A tryptophan on a helix, next to a β-strand, is the most distinctive residue of this site on the target, a phage ABA sandwich domain-containing protein from Aneurinibacillus migulanus. The binder is a 65-residue minibinder. All structures here, and the direction of every change in binding, come from computation and have not been checked by experiment.

Target sequence: MKAGRELDIVVAEKVMGWVVDGDIIENADFDEQGRCTFPSGDYLMNKETREPLPNYSTNIADAWEVVEQLNDTESYLDIKIQSCIDGWFVDYCNERTVAETAPHAICLAALKAVGWEGEGK

Starting binder sequence: MITEEEAKEAINIIFNRDDPSMEVEFSDDGSEIDIKFKAGKSRLEMILSVEEFLEAFEAVKEKKK

Folding the sequences together gives this model.
């Protein structure tokens, strides 16, 4: 699964325990005078807290929240994050995940750890 | 170039913790860093260039503001 908001939603729901609400509004609404009445934008959020959905798979600061979530579990599972010439490697739960960026690799590893097998789950 | 103490301080800021058990090692030429620490029941290890580490640290620090 590629990095982006679809992956971020899955991470929020499967790893971070969110119920995700909202949508991505691709086109702004305008009135008869050409004034913007509803701007285009990303309105994804936690349904209960109304907190904006972080960019887990594209922003390293947001991805660190995912790492912290994995690190705070009750398991004795080691997490190894390694930058290599061939991409970023994340070893977790005796599995290795590779992606072009650290946020992407972290998100894929976290999903594997909770039993998500990519699309079709 | 950063020191061992600076790397430890950055990780403590990132995870909002004070972890005295943290271990930091640099590569022979000082361009890469290996950081190991224990948080709760898990061990975390990061191996990356000093430049990549500083970029990540600055991003996390900016978000916390």
């Amino acid at each position: 699964m590629k990095a982006g908001r679809e992956l971020d939603i899955v991470v929020a729901e499967k790893v971070m325990g969110w119920v995700v609400d909202g949508d991505i509004i691709e086109n702004a609404d305008f009135d008869e005078q050409g004034r913007c009445t509803f701007p285009s934008g990303d309105y994804l959020m936690n349904k209960e807290t109304r907190e904006p959905l972080p960019n887990y798979s594209t922003n390293i600061a947001d991805a660190w929240e995912v790492v912290e979530q994995l690190n705070d579990t009750e398991s004795y599972l080691d997490i190894k994050i390694q930058s290599c010439i061939d991409g970023w490697f994340v070893d977790y739960c005796n599995e290795r995940t590779v992606a072009e960026t650290a946020p992407h690799a972290i998100c894929l590893a976290a999903l594997k750890a909770v039993g998500w097998e990519g699309e079709g789950k | 170039m950063i020191t061992e103490e600076e790397a430890k301080e950055a990780i403590n800021i990132i995870f909002n913790r004070d972890d005295p058990s943290m271990e930091v090692e640099f590569s022979d030429d000082g361009s890469e860093i290996d950081i190991k620490f224990k948080a709760g029941k898990s061990r975390l290890e990061m191996i990356l260039s000093v430049e990549e580490f500083l970029e990540a640290f600055e991003a996390v620090k900016e978000k916390k503001k």

That tryptophan is target W64, and binder I14, F15, M46 and V60 initially pack against it. The binder's third strand pairs with the target strand through backbone hydrogen bonds to I79, I81 and S83, while its second helix reaches target A61, D62, E65 and W88.

Each variant is built on and compared with the reference, the best design so far, which changes only when a variant outperforms it. Replacements are always in the binder.

The first variant is A39Q+S42A+L44R. A39 grazes target N71, S42 hydrogen-bonds to the backbone of target S75 and L77, and L44 packs against target I79. The predicted effect is negative, and no reliable pose emerges. Removing a hydroxyl and placing a charge beside a hydrophobic residue could each contribute.

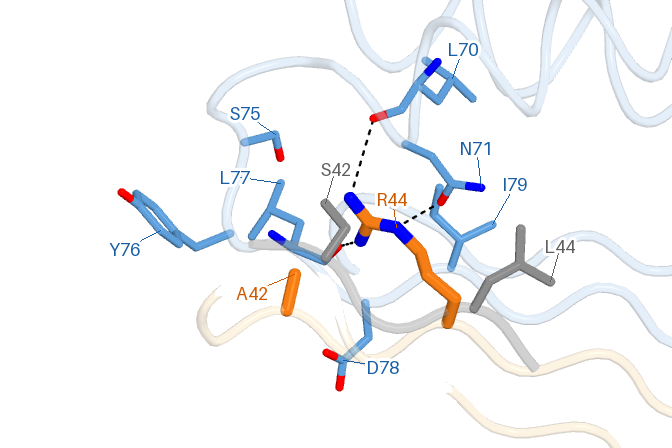
L44R and S42A near target N71, S75, L77 and I79, with old side chains gray, new ones orange and target residues blue. Each close-up shows one of several predicted models, with close polar atoms joined by dashes; the description keeps to bonds found in a majority of the models.

L44H+A56L changes the same leucine on target I79 and an alanine that just reaches target I60 and W64. The predicted effect is neutral. H44 still packs on I79 and hydrogen-bonds to its backbone, and L56 packs on I60. Losses elsewhere, including binder F15's contacts with target V67 and E68, may offset the gains.

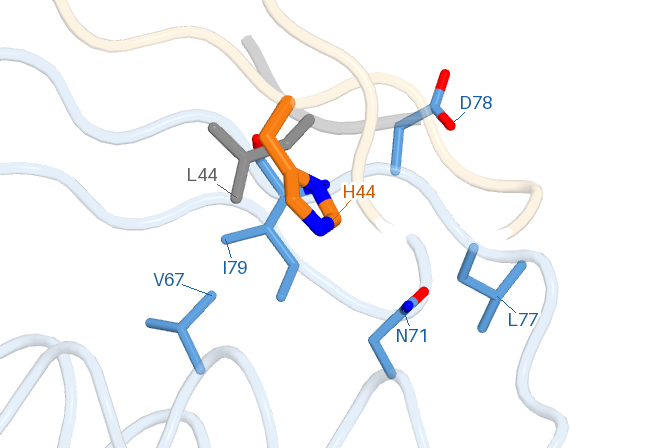
L44H with target V67, N71 and I79.

I14M replaces a first-helix isoleucine resting on target W64. It outperforms the reference in silico and takes its place. M14 keeps the packing and adds a hydrogen bond to W64 through its own backbone. A flexible, unbranched side chain probably lets the helix settle better against the ring.

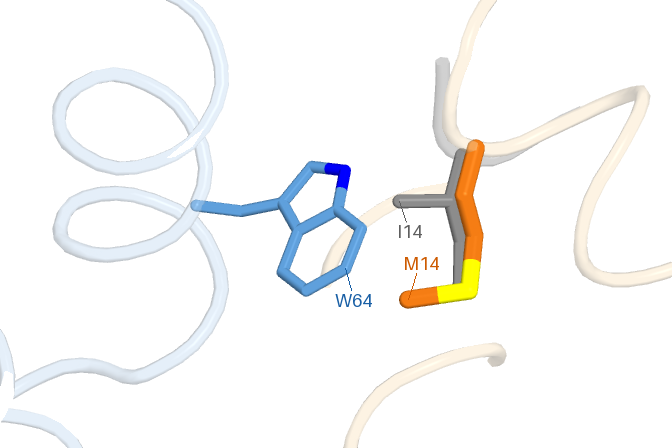
I14M beside target W64.

R43I+L44P alters the third strand, where R43 forms a salt bridge with target D78 and pairs with the backbone of target I79, and L44 packs on I79. This variant underperforms in silico. The pose shifts: P44 lies against target W64 and V67, binder M14 and M46 leave W64, and the salt bridge and position 43's pairing with I79 disappear. Isoleucine has no charge, and proline generally fits strands poorly, so either may be responsible.

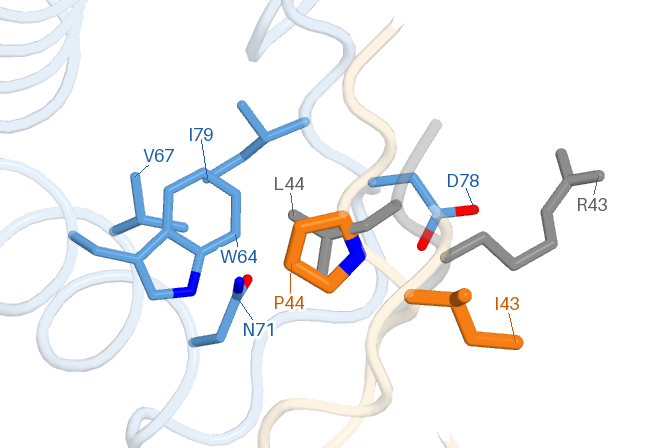
L44P and R43I with target W64, V67, D78 and I79.

R43Q+V60A+K63A combines that arginine with second-helix changes. Binder V60 packs on target A61 and W64, and K63 forms salt bridges with target D62 and E65. The predicted effect is strongly negative, with no dependable pose. Stripping positive charge from opposite acidic residues while thinning the cover on W64 is a plausible cause.

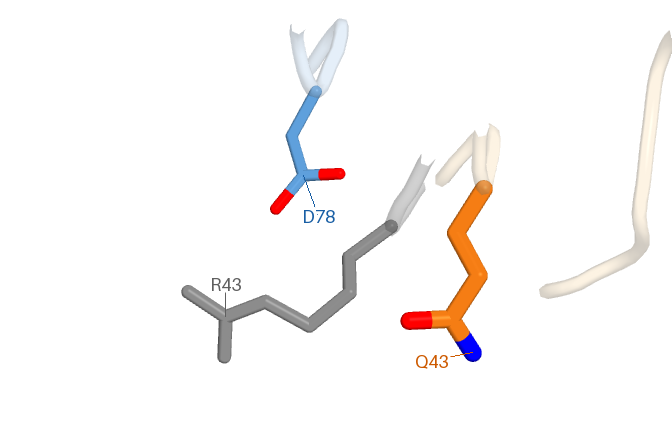
R43Q next to target D78.

In M14Y+R43L+E45A+L48R, the old residues touch target W64, D78, K80 and W88 respectively, and E45 also pairs with the target strand. The variant underperforms badly in silico and cannot be placed with confidence. The lost salt bridge, a bulkier residue at W64 and a charge at W88 are all possible explanations.

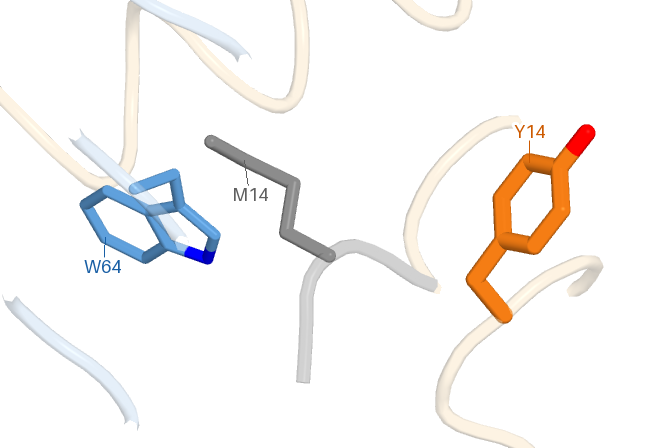
M14Y and target W64, with the variant laid onto the earlier design's pose.

A39D replaces an alanine that, in the current reference, packs on target N71 and hydrogen-bonds to it through the backbone. The prediction is essentially unchanged. D39 only brushes N71, which suggests that the alanine's contacts contribute little.

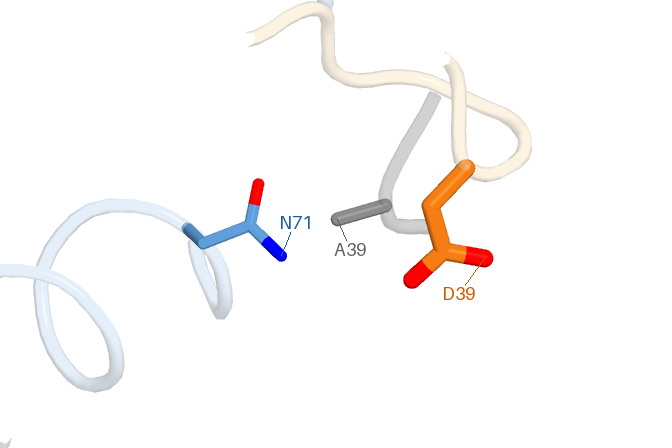
A39D near target N71.

M14R+R17F+E45K+E52S comes next. M14 lies on target W64, R17 forms a salt bridge with target D72, E45 packs on target K80, and E52 hydrogen-bonds to target S83 while touching W88. The predicted effect is large and negative, and the pose is uncertain. K45 might be repelled by K80, although the other replacements also disturb existing contacts.

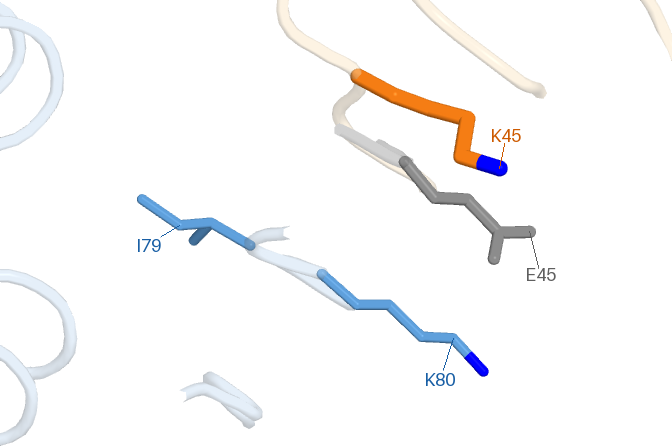
E45K with target I79 and K80.

R43K+I47A+K64N changes the arginine at target D78, an isoleucine lying across target K80 and Q82, and a binder lysine salt-bridged to target E68. In silico, it underperforms. Strand pairing survives, but K43 makes no salt bridge with D78, A47 no longer reaches K80, and N64 has no lasting contact. A new salt bridge from binder E45 to K80 apparently fails to compensate.

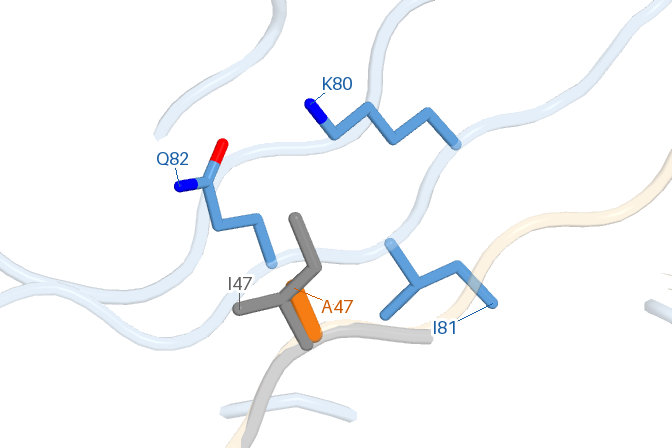
I47A facing target K80, I81 and Q82.

R17F+A39S+E52L affects residues that contact target D72, N71, and S83 with W88, respectively. It underperforms by a wide margin in silico, yielding no trustworthy pose. Phenylalanine cannot form R17's salt bridge, nor leucine E52's hydrogen bond, so lost polar interactions are a likely reason.

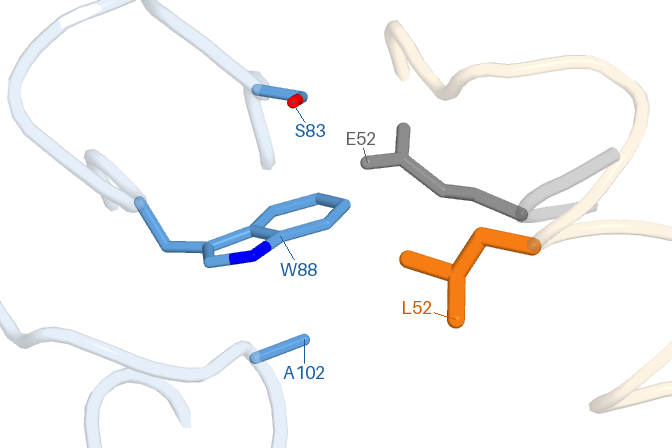
E52L with target S83, W88 and A102.

R43V+L48Q+E52K changes the partner of target D78 and the leucine and glutamate that pack on target W88. The predicted effect is strongly negative, and the binder's placement is unresolved. Losing the salt bridge while making the surface against W88 more polar may explain it.

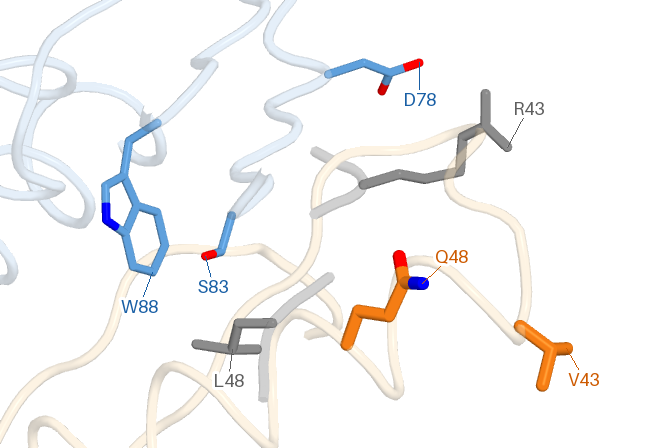
R43V and L48Q near target D78, S83 and W88, with the variant laid onto the earlier design's pose.

A39D+G40K+A56M replaces the alanine at target N71, a loop glycine without steady contacts, and the alanine that skims target I60. The predicted effect is positive, and this becomes the reference. M56 packs on target I60 and W64, while D39 and K40 only graze target Y76. Binder K41 gains backbone pairing with target L77, and R17 a hydrogen bond to N71. Since A39D alone is neutral, the benefit probably involves methionine filling space beside W64, the altered loop, or both.

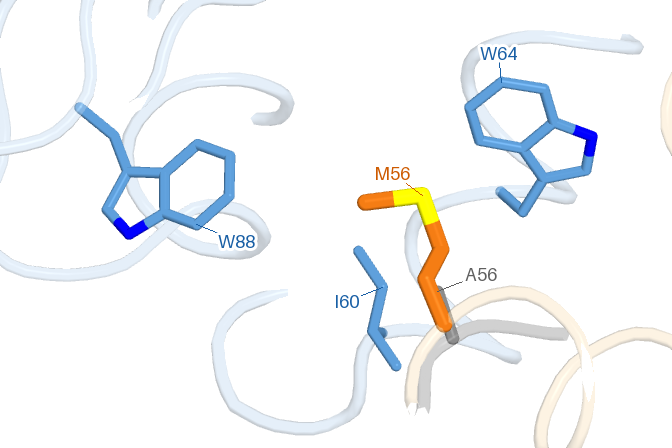
A56M among target I60, W64 and W88.

K41Q changes the loop lysine whose backbone now pairs with target L77. It performs on a par with the reference in silico. Q41 keeps the pairing and adds a backbone hydrogen bond to target N71, so the lysine's charge seems dispensable.

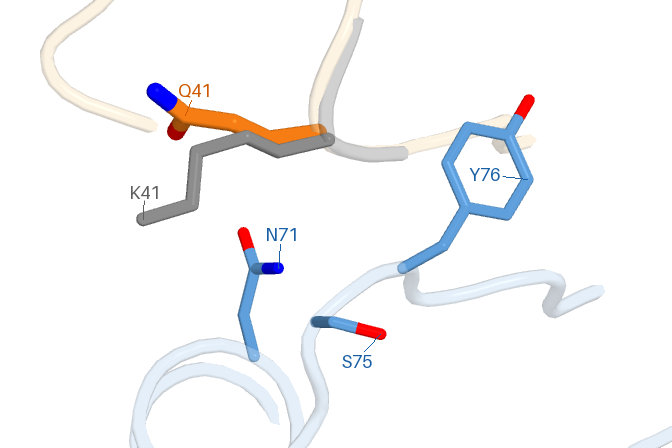
K41Q near target N71, S75 and Y76.

E32R+I47M replaces a second-strand glutamate that has no stable target contact and the isoleucine that packs on target Q82 and pairs with I81 and S83. The variant outperforms in silico and is carried forward. R32 hydrogen-bonds to the backbone of S83, while M47 preserves the isoleucine's contacts. Arginine's long reach is the likelier source of the gain, though neither replacement is tested alone.

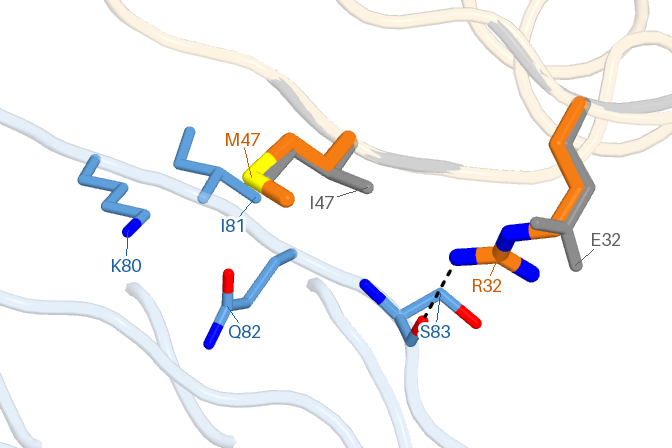
I47M and E32R along target K80, I81, Q82 and S83.

S42N+L44I+M46L+V60I starts from S42 packing on target L77, L44 lightly touching target I79, M46 grazing target W64 and I81, and V60 resting on W64. Its predicted effect is positive, making it the reference. N42 hydrogen-bonds to the side chain and backbone of target N71, I44 packs on I79, L46 packs on I81, and binder I60 stays on W64. Closer hydrophobic fit and an amide suited to N71 may both help.

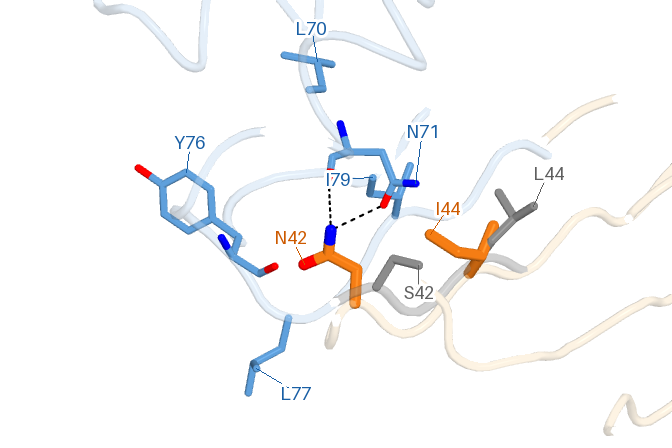
S42N and L44I with target N71, L77 and I79.

D28K+K41G+M47I involves a loop aspartate with no steady contact, a lysine now barely reaching target L77, and the methionine across target K80 and Q82. This variant outperforms the reference in silico and succeeds it. G41 pairs with the backbone of target Y76, K28 makes no lasting contact, and the restored I47 keeps the strand pairing and the packing on Q82. Glycine's flexibility may help the loop follow the target, and the contacts reveal no role for K28.

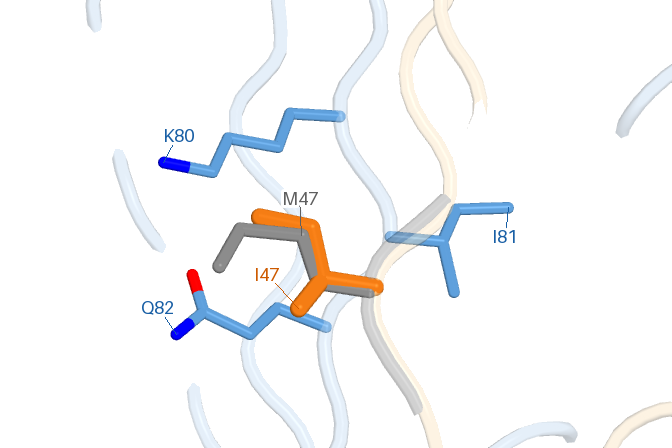
M47I beside target K80, I81 and Q82.

In I44P+L46N+A59S, I44 lightly touches target N71 and I79, L46 packs on target W64 and I81, and A59 skims target I60 and A61. The predicted effect is severely negative, and no credible pose is found. Proline may distort the pairing strand, and asparagine puts a polar group among hydrophobic side chains.

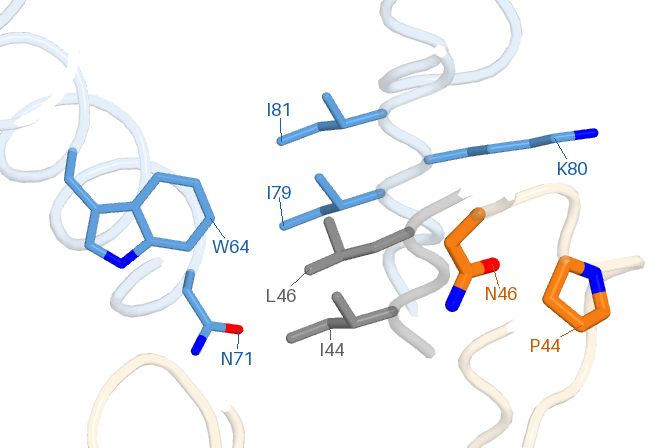
L46N and I44P near target W64, I79 and I81, with the variant laid onto the earlier design's pose.

G41N+L48I+E52R changes the glycine paired with target Y76, the leucine on target W88, and the glutamate touching W88 and hydrogen-bonding to target S83. It underperforms in silico. N41 keeps the pairing, I48 and R52 still pack on W88, and R52 bonds to the backbone of target C84 instead of S83. Binder R32 also loses its bond to the S83 side chain. Disturbed hydrogen bonding there could be the cost, but so could the loss of glycine.

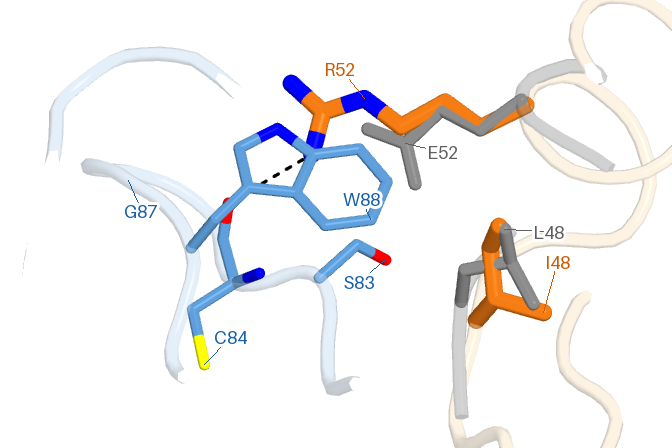
E52R and L48I with target S83, C84 and W88.

L48V+S49Y replaces the leucine on target W88 and a serine that just touches target S83. The predicted effect is negligible, so the reference stands. V48 still packs on W88 and Y49 hardly reaches S83, suggesting that a smaller hydrophobic residue suffices at 48 and that the added ring finds little to touch.

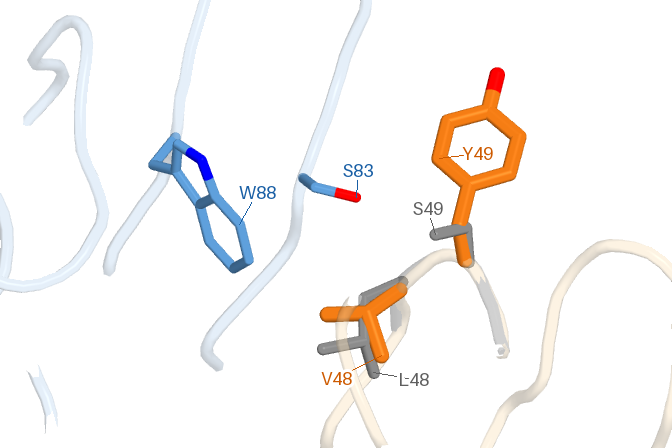
L48V and S49Y near target S83 and W88.

The best design overall is the one produced by D28K+K41G+M47I. Relative to the start it carries I14M+D28K+E32R+A39D+G40K+K41G+S42N+L44I+M46L+A56M+V60I. It outperforms the starting binder by a wide margin in silico, and its interface is predicted with confidence.

Final binder sequence: MITEEEAKEAINIMFNRDDPSMEVEFSKDGSRIDIKFKDKGNRIELILSVEEFLEMFEAIKEKKK

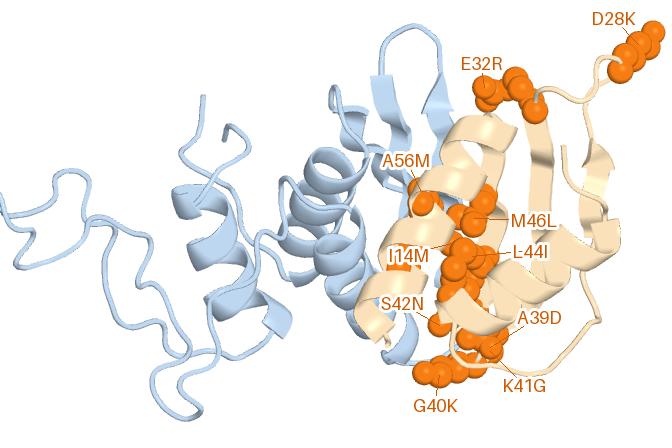
The final complex, with the target pale blue, the binder pale orange and side chains that differ from the start as orange spheres.

The predictions favor a binder that extends the target's sheet and surrounds W64 with hydrophobic side chains. In the best design, the backbone of binder residues 41, 43, 45 and 47 pairs along target Y76 to S83. Binder M14, F15, L46, M56 and I60 cover W64, and of the replacements that build this cluster only I14M is tested alone. Position 48 suits leucine or valine against target W88, and position 47 suits isoleucine or methionine against Q82.

Around that core, the models favor complementary polar groups. Binder R43 meets target D78, K40 meets D72, K63 meets D62 and E65, and K64 meets E68. Binder D39 and N42 hydrogen-bond to target N71, and R32 and E52 to target S83.

The predictions argue against proline at binder position 44, small polar residues at 46, polar or charged residues at 48, and giving up R43 or E52. Every variant with one of these changes underperforms in silico, though always alongside other replacements, so the cost of each remains an inference.